# Mutations in a nanobody designed against a PepSY domain-containing protein

The target is a PepSY domain-containing protein.

Target sequence: MSYVDPDYKTKKAFKEAVTAGIEHRTYSYAGVFPTKQDGHDVIEGPHYPKAHAWYAEVEVSDGVVIKVVA

Starting nanobody, numbered sequentially along the chain: QVQLVESGGGSVQAGGSLRLSCAASGYTSKYHLIAWFRQAPGKGDERVAVISLRSGLTNYADSVKGRFTISQDNAKNTVYLQMNSLKPEDTALYYCASMELSYDEDDEWNWGQGTQVTVSS

Predicted starting complex, target first:
Amino acid sequence: MSYVDPDYKTKKAFKEAVTAGIEHRTYSYAGVFPTKQDGHDVIEGPHYPKAHAWYAEVEVSDGVVIKVVA
Amino acid sequence: QVQLVESGGGSVQAGGSLRLSCAASGYTSKYHLIAWFRQAPGKGDERVAVISLRSGLTNYADSVKGRFTISQDNAKNTVYLQMNSLKPEDTALYYCASMELSYDEDDEWNWGQGTQVTVSS
């Protein structure tokens, strides 16, 4: 599971941003190592200030969210 | 309605192991999360571990990483929390929760009743 940059307080804001074509790079808790680069991932949000208020099932290509599926 | 039944709690000495079970039924979507939370007296809830039933992806709280393992048995619709190297600080009410993910609606945790884990030094 991964965070995204930019970060969002709500799932709705994340979904709207993906639909609007904003690029979302996935990253790990430490932010040091790459997350899953291709295929299914789960986004946990937000990272800050109160973590893990929402979740989204996504598709990732080259470390970037390309689609929210749920 | 999603129904959750926890089991496997109890008392154990420090350094011991327990396995918690969360039997889950009533899902209507293929996109489900199961999580284990814990609440110690006088503290807020901590999400201990989470698993995506669709993808098998997991994550853990830093306090339990390397000691606890979340897993699923799809044939039994059951999620497990294997707790190894238990410490007195792990003493809490452990409860599972489910979240049906939806593109169109807000997602909410559906909570189980909880099972007590007590770790003695």
């Amino acid at each position: 599971m991964s965070y995204v940059d930019p970060d969002y307080k709500t799932k709705k804001a994340f979904k709207e941003a993906v639909t609007a074509g904003i690029e979302h790079r996935t990253y790990s808790y430490a932010g040091v190592f790459p997350t899953k680069q291709d295929g299914h991932d789960v986004i946990e949000g937000p990272h800050y200030p109160k973590a893990h208020a929402w979740y989204a099932e996504v598709e990732v290509s080259d470390g970037v969210v390309i689609k929210v599926v749920a | 309605q999603v129904q959750l039944v926890e089991s496997g709690g109890g008392s154990v000495q420090a350094g011991g192991s327990l396995r918690l079970s969360c039997a889950a039924s009533g899902y209507t979507s293929k996109y489900h999360l199961i999580a284990w939370f814990r609440q110690a007296p006088g503290k807020g809830d901590e999400r201990v571990a989470v698993i995506s039933l669709r993808s098998g992806l997991t994550n853990y709280a830093d306090s339990v990483k390397g000691r606890f393992t979340i897993s699923q048995d799809n044939a039994k619709n059951t999620v497990y929390l294997q707790m190894n190297s238990l410490k007195p600080e792990d003493t809490a009410l452990y409860y599972c929760a489910s979240m049906e993910l939806s593109y169109d609606e807000d997602d909410e945790w559906n909570w189980g009743q909880g099972t007590q884990v007590t770790v003695s030094s």

All structures and binding outcomes described here are predicted rather than measured.

## Y103D/D107S

The CDR3 double mutation Y103D/D107S is computed to be strongly unfavorable. In the starting design, binder Y103 lies against target K15 and V68, and binder D107 forms a salt bridge with target K11. The variant removes both the ring and the bridging carboxylate, and it cannot be placed reliably on the target. The starting design is retained.

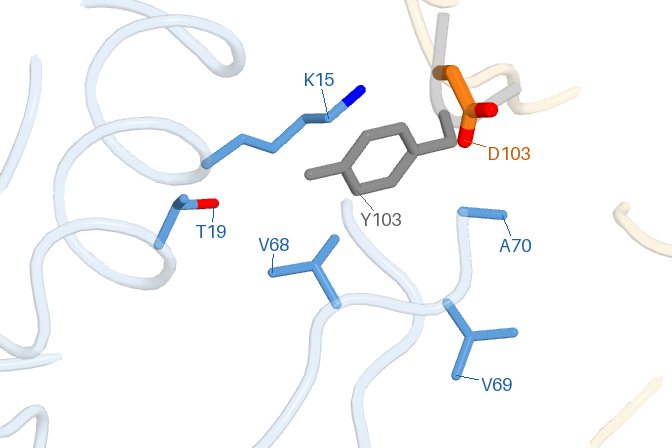
Y103D near target K15, T19 and V68, with the old side chain in gray, the new one in orange and target residues in blue. These views use one predicted model apiece and draw its polar contacts as dashes; the text follows the consensus of the predictions, so the two can differ.

## Y103W

Y103W is computed to be unfavorable. Like tyrosine, the tryptophan contacts target K15 and V68 and hydrogen-bonds to K15 through its backbone. The contacts therefore do not explain why the larger ring fares worse.

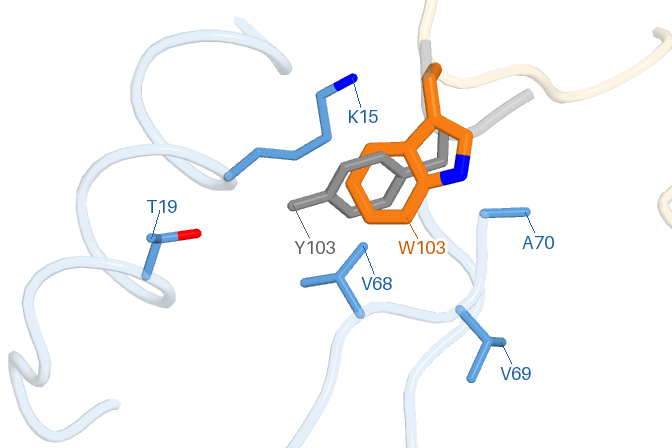
Y103W beside target K15, T19 and V68.

## L33H/S52Y

Combining L33H in CDR1 with S52Y in CDR2 is computed to be strongly unfavorable. Binder L33 originally rests against target Y55, and binder S52 hydrogen-bonds to target E57. No dependable complex emerges for the variant. A more polar neighbor for target Y55 or crowding by the new tyrosine could be responsible, but the effects are not separated.

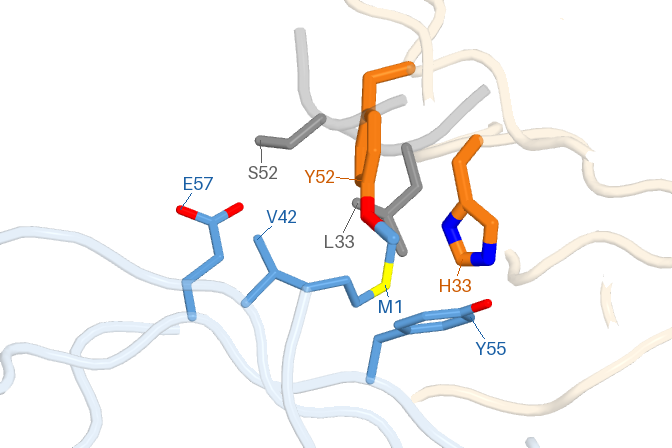
L33H/S52Y with target M1, V42, Y55 and E57.

## Y103D

On its own, Y103D is computed to be unfavorable. The backbone hydrogen bond to target K15 survives, but the short aspartate loses the ring's packing against target K15 and V68. A new contact between binder E105 and target K12 apparently does not compensate. The penalty is smaller than for Y103D/D107S, suggesting that binder D107 matters once aspartate occupies position 103.

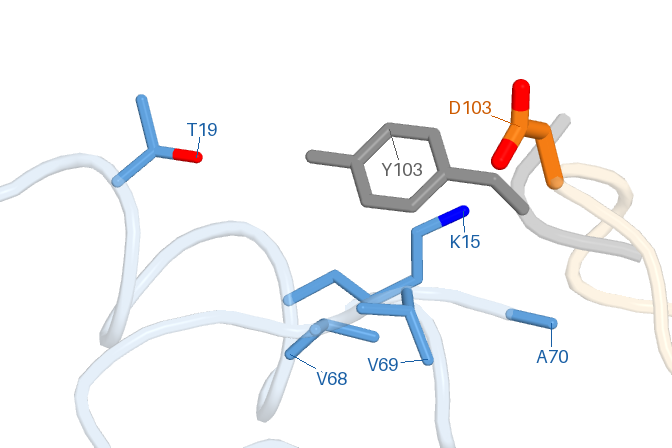
Y103D with target K15, V68, V69 and A70.

## L57I/Y103L

The variant L57I/Y103L is computed to be roughly neutral. Where binder L57 touches target D41, isoleucine also reaches target M1, H40 and V42. Binder L103 keeps the backbone hydrogen bond to target K15, while its side chain settles against target V68, V69 and A70. The broader contacts bring no net advantage, and the variant is not carried forward.

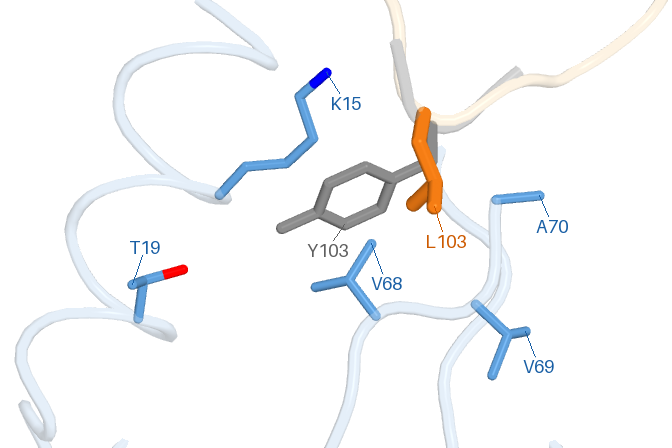
Y103L near target K15, V68, V69 and A70.

## Y31S/D107S

Little change is computed for Y31S/D107S. Binder Y31 covers target E57, V69 and A70, whereas serine offers a hydrogen bond to E57. Binder S107 gives up the salt bridge to target K11 and finds no lasting partner. Elsewhere, binder Y103 gains target V69, binder S52 loses its bond to target E57, and binder L101 loses target A56. The salt bridge seems dispensable in this combination, but the starting design remains the best design so far.

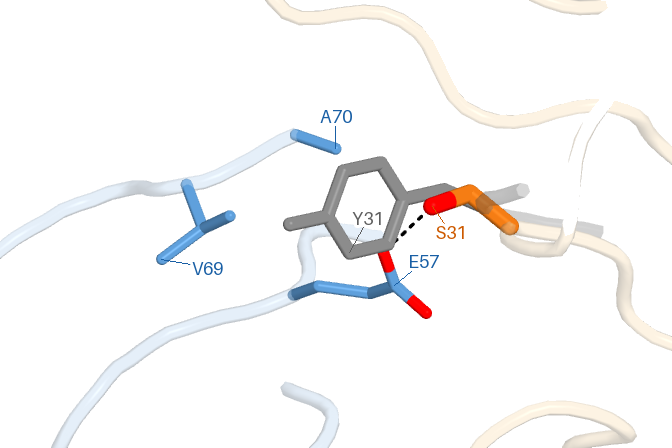
Y31S facing target E57, V69 and A70.

## S55L/L57I

The CDR2 pair S55L/L57I is computed to be favorable. Binder S55 only grazes target H40 and V42, while leucine lies against target H40, D41 and E57. Binder I57 keeps target D41 and adds M1. Fuller coverage of these strand residues plausibly outweighs the contacts that binder S52 and L101 lose with target E57, although neither mutation is tested alone. This variant becomes the best design so far, and both mutations are carried forward.

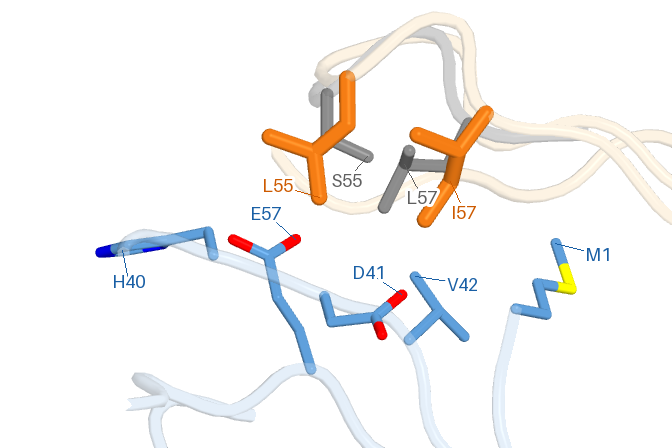
S55L/L57I with target M1, H40, D41, V42 and E57.

## R54N

R54N is computed to be strongly unfavorable. In the best design so far, binder R54 hydrogen-bonds to target H40 and forms a salt bridge with target E57. Asparagine has neither the charge nor the reach of arginine, which probably explains why the variant finds no well-defined placement.

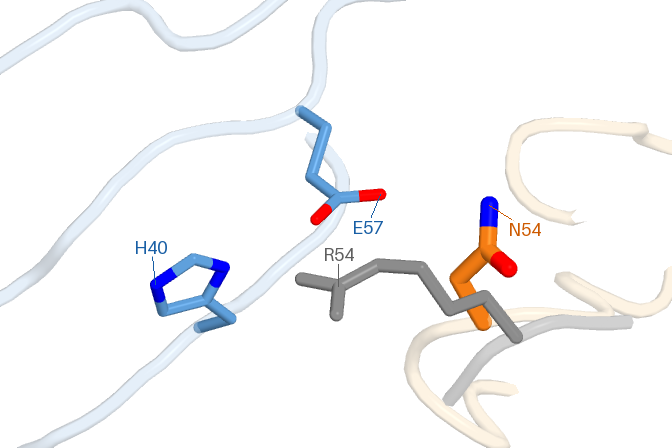
R54N near target H40 and E57, with the variant overlaid on the earlier design's pose.

## Y31W/Y103V

A strongly unfavorable result is computed for Y31W/Y103V. Before mutation, binder Y31 meets target E57, V69 and A70, and binder Y103 meets target K15 and V68. Enlarging one ring and replacing the other with a short, branched side chain may spoil the fit around the target's C-terminal strand. The modelled complex is too uncertain to show this.

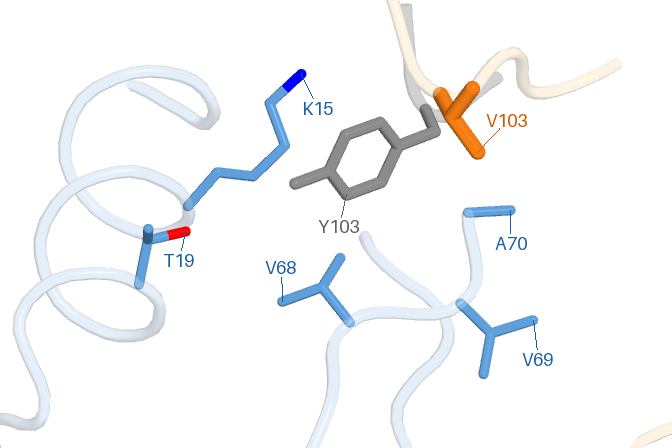
Y103V near target K15, V68, V69 and A70, with the variant superimposed on the earlier design's pose.

## L55F/S102W

Introducing aromatic rings through L55F/S102W is computed to be strongly unfavorable. Binder L55 fits against target H40, D41 and E57, and the backbone of binder S102 hydrogen-bonds to target K11. Either new ring may be too bulky for its site, but the variant has no trustworthy interface to inspect.

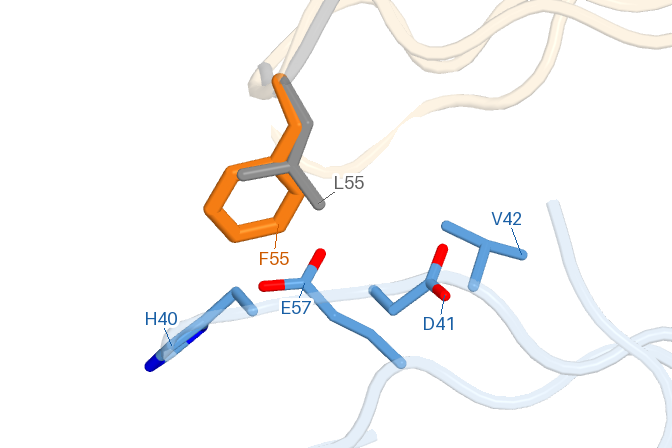
L55F near target H40, D41, V42 and E57, with the variant overlaid on the earlier design's pose.

## L55K/N59M

L55K/N59M is computed to be strongly unfavorable, leaving the binding mode unresolved. Binder N59 touches target M1 and hydrogen-bonds to target E44, a bond that a methionine side chain cannot donate. Lysine could in principle pair with target D41 or E57, but it sacrifices leucine's compact, nonpolar shape. Either loss may contribute.

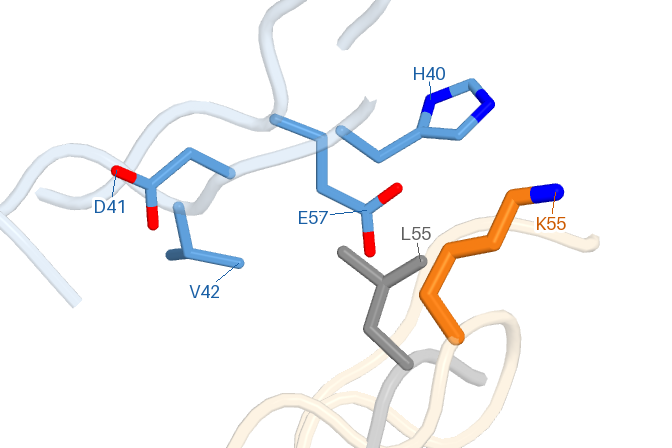
L55K beside target H40, D41, V42 and E57.

## M99R

In CDR3, M99R is computed to be favorable. Arginine preserves methionine's contact with target Y55 and adds a hydrogen bond to the backbone of target A53. Its aliphatic stem appears to suit the aromatic ring while its polar tip reaches the main chain. M99R joins S55L/L57I in the best design so far.

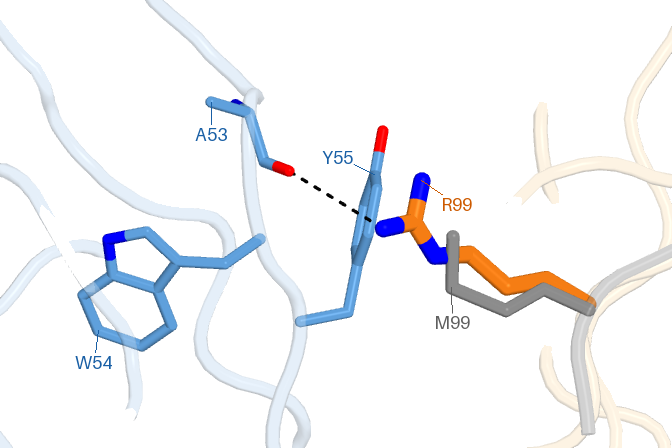
M99R with target A53, W54 and Y55.

## S52L

The single mutation S52L is computed to be strongly unfavorable. Serine only brushes target M1 and V42, whereas leucine presses against target V42 and E57. However, binder Y31 loses target E57 and V69, and binder L33 loses target V42. The added bulk seems to make its own contacts at the expense of CDR1.

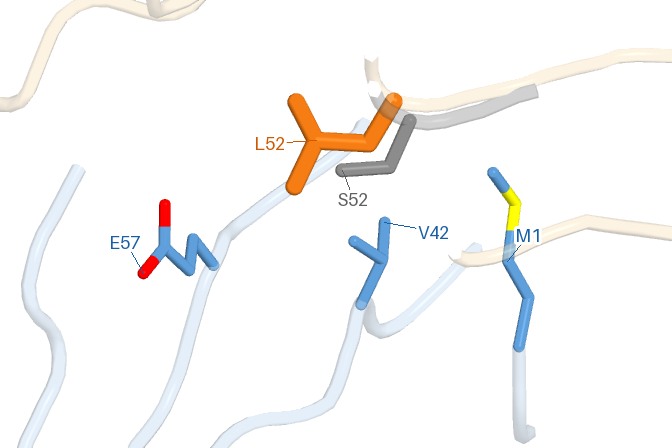
S52L near target M1, V42 and E57.

## Y31K

Y31K is computed to be unfavorable. Tyrosine spans target E57, V69 and A70, but lysine only skims the latter two and forms no salt bridge with E57. Binder I57 also loses target V42, and binder L101 loses target A56. A flexible, charged chain appears to be a poor substitute for the flat ring.

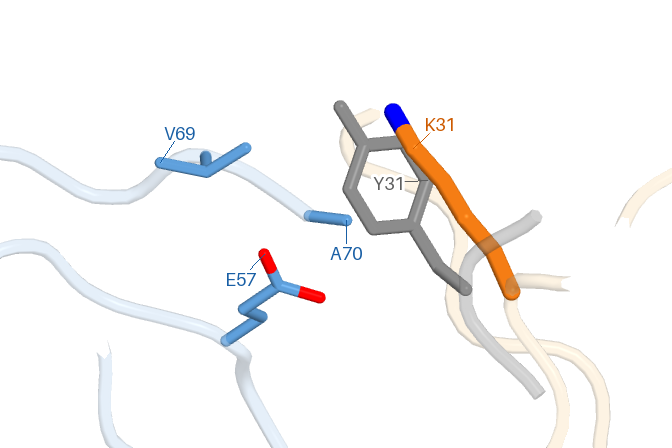
Y31K beside target E57, V69 and A70.

## I57V

The effect of I57V is computed to be essentially neutral. Isoleucine here contacts target M1, D41 and V42, and the shorter valine lets go of D41. Meanwhile, binder T58 gains a main-chain hydrogen bond with the backbone of target M1. These changes may offset each other, and isoleucine is retained.

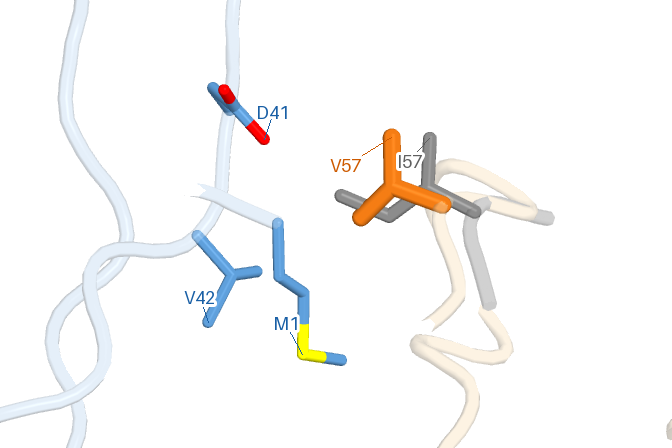
I57V with target M1, D41 and V42.

## Y31A

Y31A is computed to be unfavorable. In place of the ring's packing against target E57, V69 and A70, alanine has only a marginal contact with E57. Unlike the serine in the neutral Y31S/D107S variant, it cannot offer a side-chain hydrogen bond in exchange. That may explain the difference, though the variants also differ elsewhere.

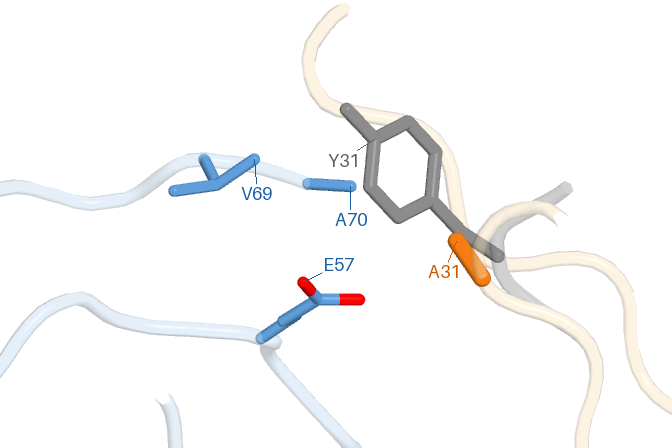
Y31A facing target E57, V69 and A70.

## S52W/S102Q

Together, S52W/S102Q is computed to be unfavorable. Binder W52 lies against target V42 and E57 and hydrogen-bonds to E57, while binder Q102 keeps the backbone bond to target K11. As with S52L, binder Y31 loses target E57 and V69, and binder L33 loses target V42. New hydrogen bonds link the backbone of binder D104 to target K15, and binder D106 to the backbone of target Y55. The added polar contacts may explain why the penalty is milder than for S52L.

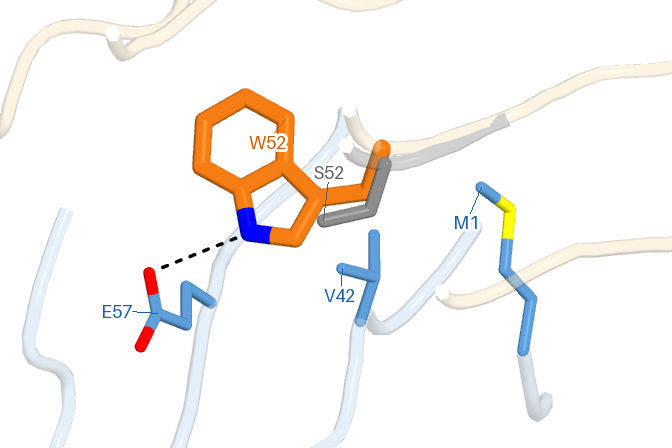
S52W near target M1, V42 and E57.

## L101E

L101E is computed to be strongly unfavorable. Binder L101 sits among target Y55, A56, E57 and A70, and no reliable complex is obtained with glutamate. A likely reason is the cost of placing a carboxylate on a largely nonpolar patch next to another acidic residue.

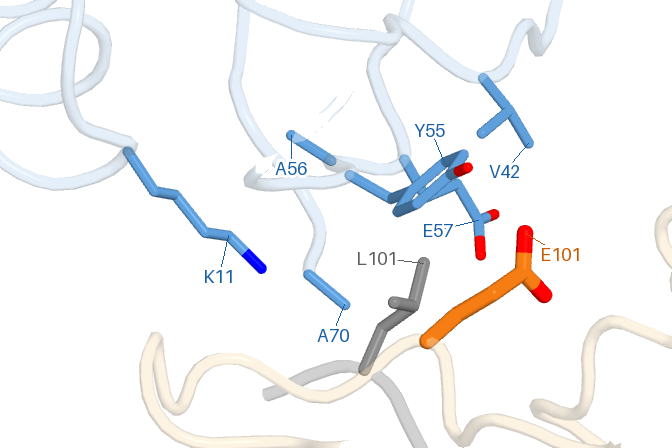
L101E among target Y55, A56, E57 and A70.

## N59S

The CDR2 mutation N59S is computed to be favorable. In the best design so far, binder N59 hydrogen-bonds to target E44. Serine keeps that bond and also contacts target M1, and the backbones of binder T58 and target M1 become hydrogen-bonded. The smaller side chain may let this segment settle closer to the target's N-terminus, although binder L33 loses target V42. N59S is kept.

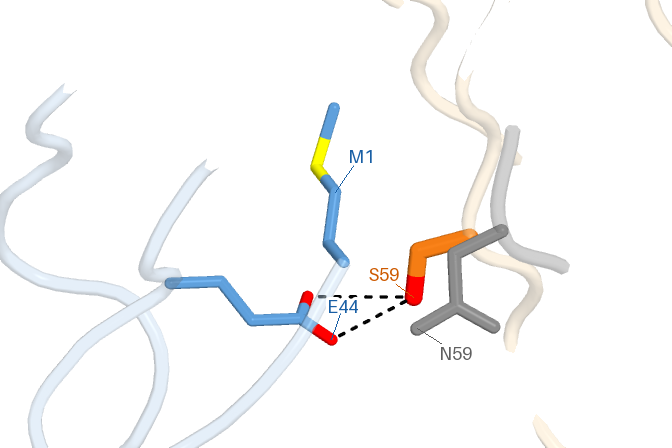
N59S with target M1 and E44.

## S55L/L57I/N59S/M99R

The best design overall carries S55L/L57I/N59S/M99R. It is computed to be much more favorable than the starting design, and its interface is predicted with confidence.

Final sequence: QVQLVESGGGSVQAGGSLRLSCAASGYTSKYHLIAWFRQAPGKGDERVAVISLRLGITSYADSVKGRFTISQDNAKNTVYLQMNSLKPEDTALYYCASRELSYDEDDEWNWGQGTQVTVSS

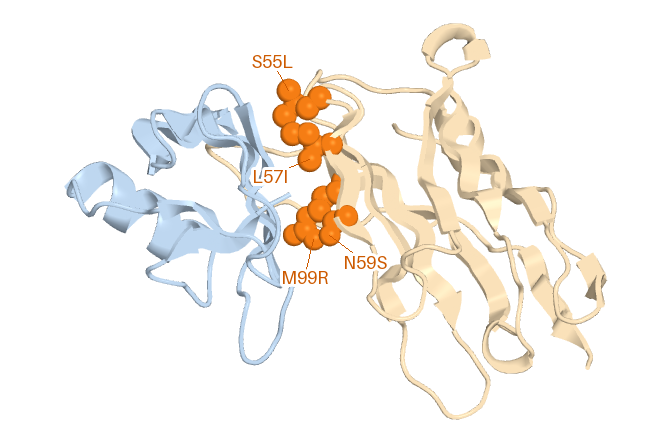
The whole final complex, with the target in pale blue, the binder in pale orange and the side chains that differ from the start as orange spheres.

## What the predictions favor

The predictions favor a binder that surrounds target Y55 with nonpolar surface, supplied by binder L33, L101, W109 and the stem of R99. Polar side chains secure the surroundings. Binder R54 engages target H40 and E57, binder R99 reaches the backbone of target A53, and binder framework residue R47, which is never varied, pairs with target E44. In CDR2, the preferred combination is leucine at 55 with isoleucine or valine at 57, covering target M1 and the H40–V42 strand, plus a small hydrogen-bonding serine at 59 facing target E44.

Along the target's C-terminal strand, tyrosine suits binder positions 31 and 103, although serine at 31 and leucine at 103 are each tolerated within a double mutation. The backbones of binder S102 and Y103 hold target K11 and K15, while the value of the salt bridge from binder D107 appears to depend on context.

On the binder, the predictions argue against bulk at 52, a short neutral replacement for R54, negative charge at 101 or 103, tryptophan at 103, and lysine or alanine at 31. They favor added contacts that leave binder Y31 seated against the target.